The target is a peptidase from Bacteroidales, possibly just one domain of the enzyme. Its binding site spans several beta strands, the neighboring loops and the start of the chain.

Target sequence: MEKFSLNNEDRQLSGSFERNRGILPVPITGPYVIVSHYGQYAVDGLRNVKLDNKGIDIKGKPGAQARAVFNGEVSAIFQYNGLNNILVRHGNYISVYCNLSSVSVSKGSKVNTRTVLGTIHTDSSGNTVLHFQLRKETAKLNPELWLGR

Starting 92-residue minibinder: NEFDFFDKIFDVIVEEIPPDNDEEAIDILIDIFILFDRVEKRAKEKGESEKEVFRELIKYLKNEPDLDEDEKEDVEKFEEKFDELEEEEEEQ

The two are predicted to dock like this:
Amino acid sequence: MEKFSLNNEDRQLSGSFERNRGILPVPITGPYVIVSHYGQYAVDGLRNVKLDNKGIDIKGKPGAQARAVFNGEVSAIFQYNGLNNILVRHGNYISVYCNLSSVSVSKGSKVNTRTVLGTIHTDSSGNTVLHFQLRKETAKLNPELWLGR
Amino acid sequence: NEFDFFDKIFDVIVEEIPPDNDEEAIDILIDIFILFDRVEKRAKEKGESEKEVFRELIKYLKNEPDLDEDEKEDVEKFEEKFDELEEEEEEQ
């Protein structure tokens, strides 16, 4: 018997999340382009450097906001180098929204699909890039297989 | 306090984050917070201590066939730090 089986509510939410594979909204508002894809690849011009993107990087316009891809609950908010990072639990799935300059939710907040989570940081070069991950429990998923147009 | 024990695990893991690779640091922190969320939620639901739930979760994840090599290494690293801190706690 599996020790970490889901309760009924989480099992139903996990099933609903799974049924939306390929049609989840993109987690950034406004025009966007994916500038770094899921997985490992070598970086041209840098010796012995490999990228291992555990999600994707999505570039938008300055002022773009991160938004939840599905119904869920904010499970964690943490800061790294002054930027905010949000985890949202969807049953046994988790979506992760990194590099936010501001946060519009709190740990424990219930969210719906497209609920704004915060504003994405624009760096000194004018680049506004959301780092987004999708997990099943801890296992990494390729977000592009889940996101719609 | 069991919650204080997890704060110690967090601090030890954070000290090992390479200072020159922000992407790796973020990924390690995400893994930690995913695990802590699972522990907190299960402990609250079942009335179990967070320390005991953490141990059970590690055993579950070690047998999970869908984990990739990096994820398996992370689980093993977290287990090692948990065991080390638990031994230190018992010696005090």

All structures and outcomes here were computed, with each effect judged by comparing predicted interfaces rather than by experiment.

The binder's second helix initially lay across the target's strands, from Tyr80 and Phe78 to Arg89. Its third helix met target Phe4, and its fourth reached the loop around target Lys140. Each mutant was made from the best binder so far, the working design.

The first edit was Ala25Gly, at a second-helix alanine that rested on target Tyr80. The binder bearing it was predicted to stick better than the starting design, and it became the working design. Glycine only grazed Tyr80, while binder Ile17 now touched that ring and Ile26 reached target Phe78. Removing the methyl group may have let the neighbors settle differently.

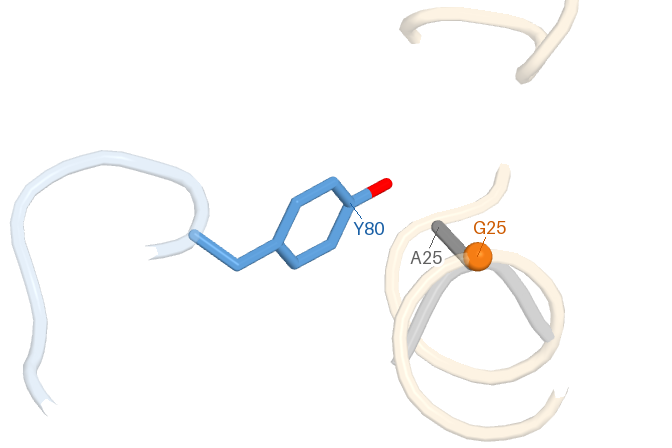
Ala25Gly beside target Tyr80, with the old side chain gray, the new one orange and target residues blue. In every panel, a dashed line is a polar contact in that particular model; the text counts only contacts that most of the models share.

Next came Arg42Phe/Asp70Glu. Arg42, in the second helix, touched target Phe4 and hydrogen-bonded to the backbone of Lys3. Asp70, in the fourth, formed a salt bridge with target Lys54 near the like-charged Asp52. The modelled verdict was strongly destabilizing for binding. Phe42 kept the Phe4 contact without the hydrogen bond, binder Val53 left Phe4, and Glu70 had the same partners as before. Neither edit could be blamed individually.

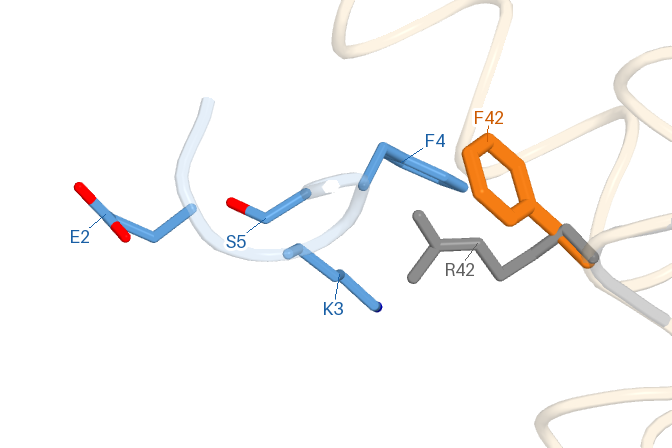
Arg42Phe with target Glu2, Lys3, Phe4 and Ser5.

In Glu23Asp/Asp31Glu/Leu67Ala, Glu23 had no stable partner, Asp31 paired with target Arg135, and loop residue Leu67 brushed target Thr138. Predicted binding was about the same, so the working design stayed. Glu31 preserved the salt bridge, suggesting that either acid could serve there. Asp23 remained unengaged, and Ala67 skimmed target Ala139.

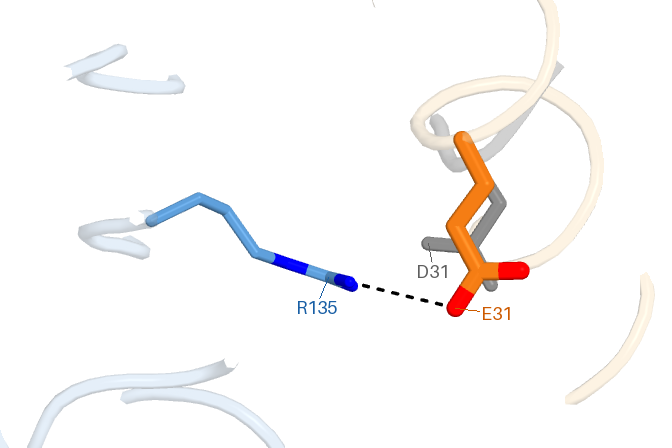
Asp31Glu with target Arg135.

Asn21Ser/Pro65Leu altered two loop residues: Asn21 lightly touched target Tyr80, and Pro65 made no lasting contact. This mutant was predicted to stick less well than the working design. Ser21 still grazed Tyr80 and Leu65 gained contact with target Glu137, which left the decline unexplained.

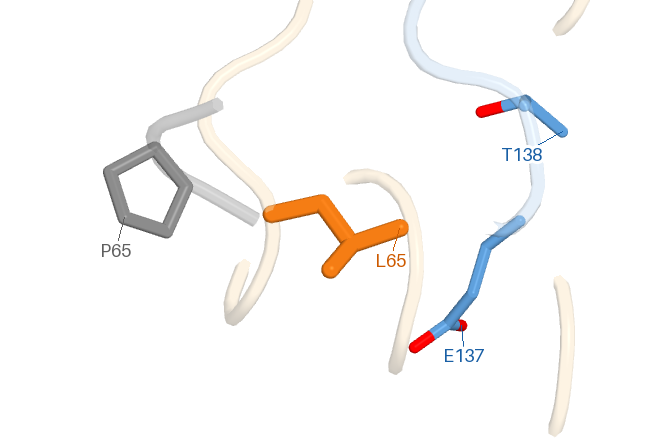
Pro65Leu near target Glu137 and Thr138, with the old binder laid onto the new pose.

Asp22Glu/Glu23Leu/Glu40Lys removed acids or lengthened them along the second helix. Asp22 hydrogen-bonded to target Asn81, Glu23 was free, and Glu40 paired with target Lys107. The set was computed to destabilize binding. Glu22 kept its hydrogen bond and Leu23 found no partner, but Lys40 lost the salt bridge, as did binder Asp27 with target Lys54. Reversing a charge opposite a lysine was a plausible cost, though it was not tested alone.

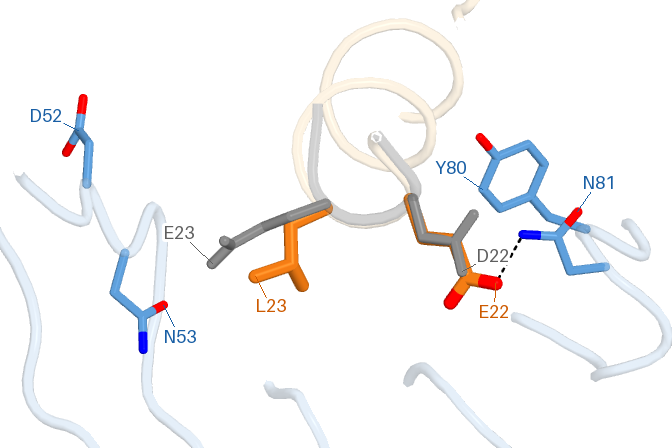
Asp22Glu and Glu23Leu with target Asp52, Asn53, Tyr80 and Asn81.

Gly25Ile/Ile30Asn changed the glycine beside target Tyr80 and the isoleucine lying on target Val96. Predicted binding was far weaker. The binder could not be placed reliably, so no new contacts could be read. A branched side chain may have crowded Tyr80, a polar amide may have suited the greasy Val96 surface poorly, or both.

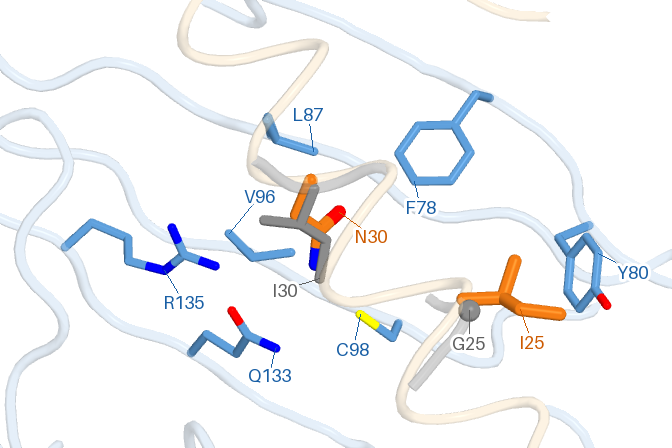
Gly25Ile and Ile30Asn with target Phe78, Tyr80, Leu87, Val96, Cys98, Gln133 and Arg135.

Asn21Ser/Arg42Phe/Leu57Tyr combined the loop edit near target Tyr80 with edits to two residues touching target Phe4: Arg42 and the third helix's Leu57. The binder bearing all three was predicted to stick better and became the working design. Both new rings lay against Phe4, binder Lys46 reached Phe4 and the backbone of target Lys3, and Ser21 remained marginal. An aromatic cluster could explain the gain. Since Asn21Ser and Arg42Phe had each appeared in a poorer mutant, their value may have depended on the accompanying edits.

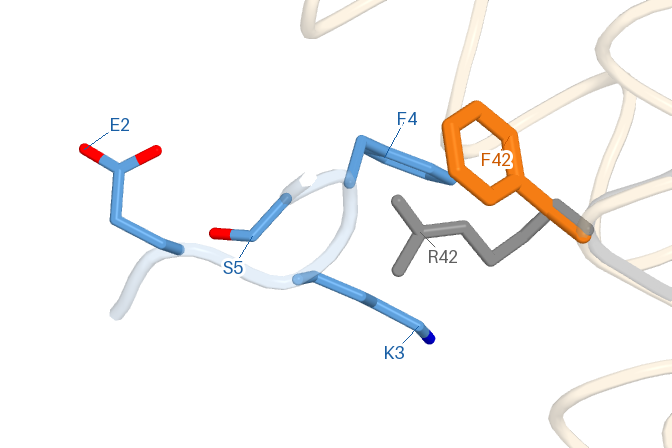
Arg42Phe with target Glu2, Lys3, Phe4 and Ser5.

Glu23Ala replaced an acid that now sat near target Asp57. It was modelled as neutral for binding and was not kept. Ala23 had no steady partner, and relieving the possible repulsion apparently mattered little.

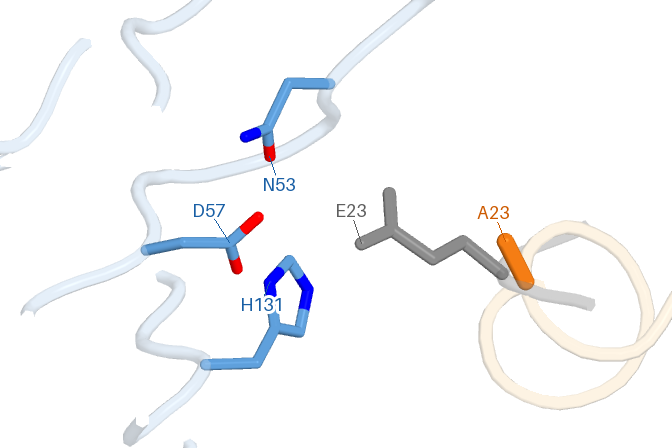
Glu23Ala with target Asn53, Asp57 and His131.

Ser21Tyr/Asp37Glu/Phe42Trp enlarged three side chains. Ser21 brushed target Tyr80, Asp37 touched target Ser75 and formed a salt bridge with Arg89, and Phe42 lay on target Phe4. Binding afterward was predicted to be much weaker. Each replacement kept its partners, although farther away binder Asp70 lost target Lys54 and Glu71 lost Thr138. Extra bulk may have shifted the fit, but the contacts did not account for so large a drop.

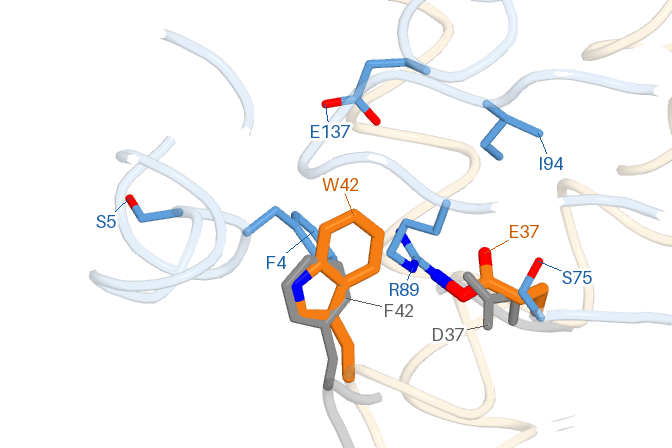
Asp37Glu and Phe42Trp with target Phe4, Ser5, Ser75, Arg89, Ile94 and Glu137.

Glu71Arg changed a fourth-helix residue that lay along target Thr138, Ala139 and Lys140, with both a salt bridge and a backbone hydrogen bond to that lysine. The mutant was expected to stick less well than the working design. Arg71 held only Thr138, binder Asp68 lost its own bridge to Lys140, and Leu67 left the loop. A positive charge near the lysine probably disturbed this corner.

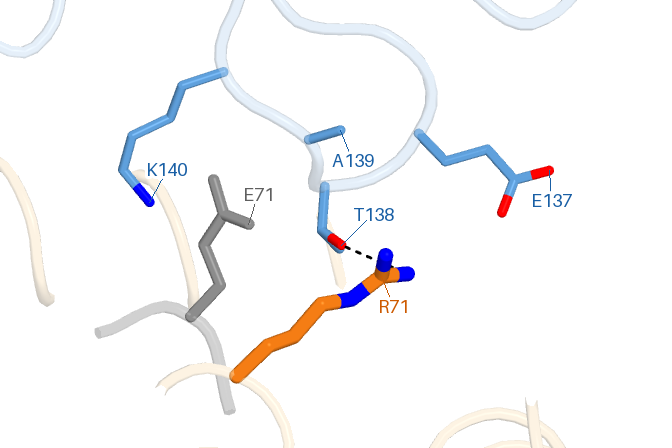
Glu71Arg with target Glu137, Thr138, Ala139 and Lys140.

In Ile17Tyr/Glu23Leu/Leu29Glu, loop residue Ile17 skimmed target Tyr80, Glu23 was near target Asp57, and Leu29 sat on target Phe78 and Tyr80. The computed effect on binding was destabilizing. Tyr17 lost contact, Leu23 reached target His131, and Glu29 stayed against both rings. Covering a carboxylate with aromatic surface was a likely penalty, although the other edits could have contributed.

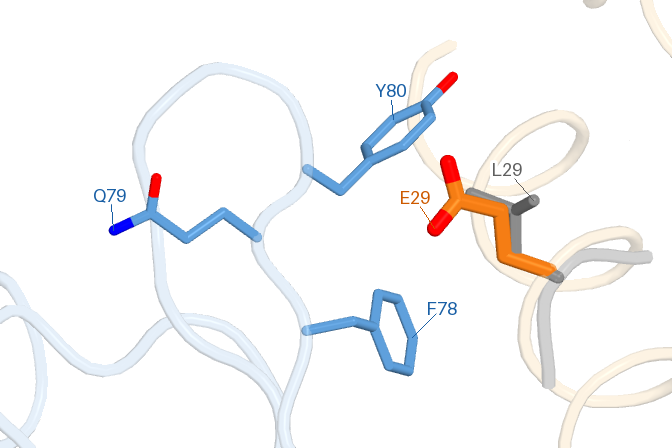
Leu29Glu with target Phe78, Gln79 and Tyr80.

Leu29Ile/Phe33Trp/Glu71Val involved Leu29 on those same rings, Phe33 on target Ala76 and Phe78, and Glu71 along the target's Lys140 loop. Predicted binding was essentially unchanged, and the edits were dropped. Ile29 and Trp33 kept their partners, consistent with some tolerance for different hydrophobic shapes. Val71 touched only target Thr138, so losing the glutamate's polar bonds carried no evident net cost in this combination.

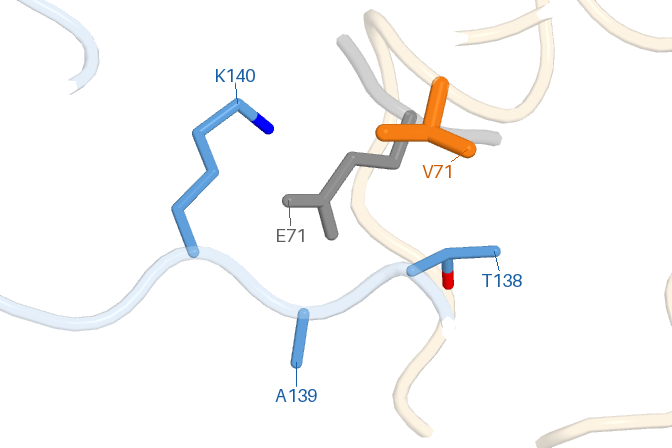
Glu71Val with target Thr138, Ala139 and Lys140.

Arg38Met/Glu45Asp/Glu48Ser followed. Arg38 loosely bordered target Arg89, Gly91, Asn92 and Glu137. Glu45 hydrogen-bonded to target Asn7 near Asp10, and loop residue Glu48 paired with target Lys3. This binder was predicted to hold less well. Met38 settled on Glu137 and Asp45 kept its hydrogen bond, but Ser48 had no partner. The lost salt bridge may have outweighed the new packing.

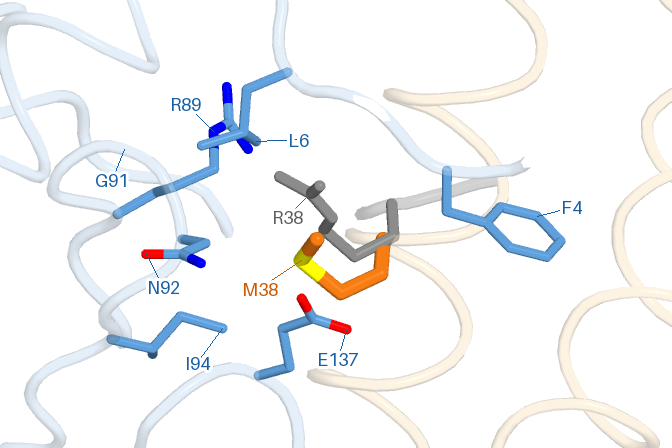
Arg38Met with target Phe4, Leu6, Arg89, Gly91, Asn92, Ile94 and Glu137.

Ser21Leu/Ile34Met changed the serine at the edge of target Tyr80 and a second-helix isoleucine resting on target Ile94 and Arg135. The pair was modelled as destabilizing for binding. Both replacements kept those contacts, while binder Lys46 lost its hydrogen bond to target Lys3, and Leu67 and Glu71 left target Ala139. Flexible methionine might have seated the helix less firmly, but its effect was not isolated.

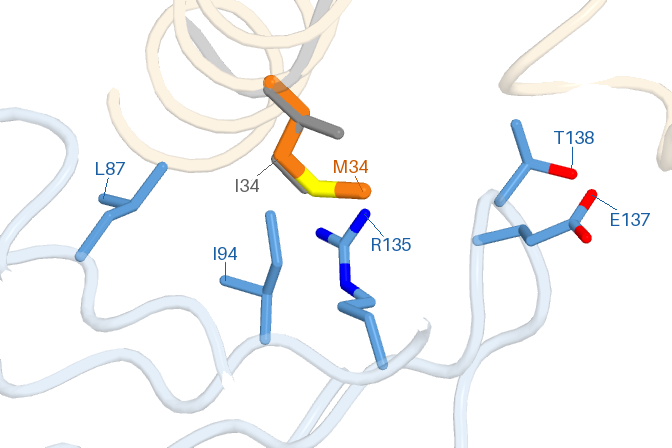
Ile34Met with target Leu87, Ile94, Arg135, Glu137 and Thr138.

Pro65Leu/Glu71Val paired edits to the unengaged proline and the glutamate bound to target Lys140. Predicted binding was stronger, and this mutant became the working design. Leu65 grazed target Glu137, Val71 rested on Thr138, and binder Asp70 joined Asp68 in pairing with Lys140. That rearrangement may have compensated for the missing glutamate. Neither edit had improved the design in its earlier company, so the credit belonged to the pair.

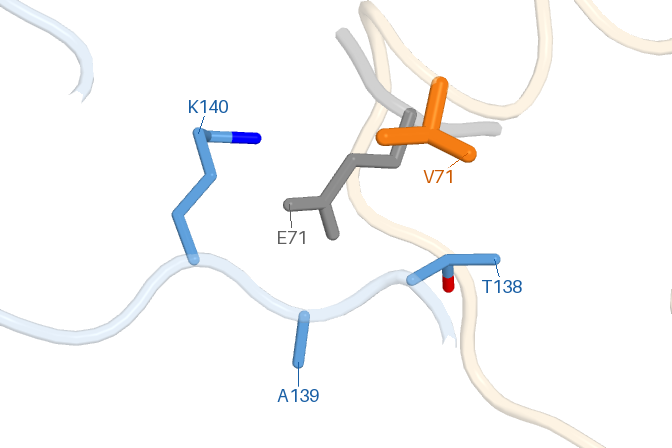
Glu71Val with target Thr138, Ala139 and Lys140.

That mutant was the best overall, carrying Asn21Ser/Ala25Gly/Arg42Phe/Leu57Tyr/Pro65Leu/Glu71Val. Its interface was modelled with confidence, and it was predicted to bind far better than the starting design.

Final sequence: NEFDFFDKIFDVIVEEIPPDSDEEGIDILIDIFILFDRVEKFAKEKGESEKEVFREYIKYLKNELDLDEDVKEDVEKFEEKFDELEEEEEEQ

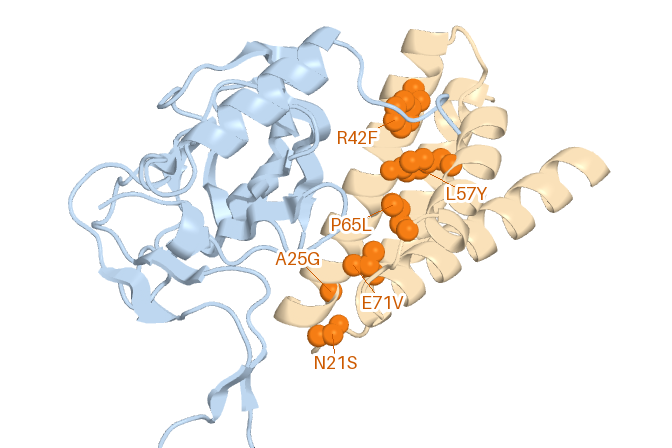
The final complex, with the target pale blue, the binder pale orange and side chains that differ from the start as orange spheres.

The predictions favored a hydrophobic helix face, with binder positions 26, 29, 30, 33 and 34 covering target Phe78, Tyr80, Val96, Ala76 and Ile94. Glycine at binder position 25 suited the space beside Tyr80, the only gain traced to a single edit. Around target Phe4, the favored arrangement was aromatic: binder Phe42, Tyr57 and Tyr60.

Acids surrounded this core, with binder Asp27 facing target Lys54, Asp31 facing Arg135, Asp37 facing Arg89, Glu40 facing Lys107, and Glu48 and Glu56 facing Lys3. Binder Asp68 and Asp70 paired with target Lys140, alongside Val71 on Thr138 and Leu65 in the nearby binder loop.

The clearest thing to avoid was a positive charge at binder position 71. On the less direct evidence of combined edits, the predictions also disfavored polar side chains at 29 or 30, bulk at 25, enlarging 21, 37 and 42 together, and giving up the acids at 40 or 48.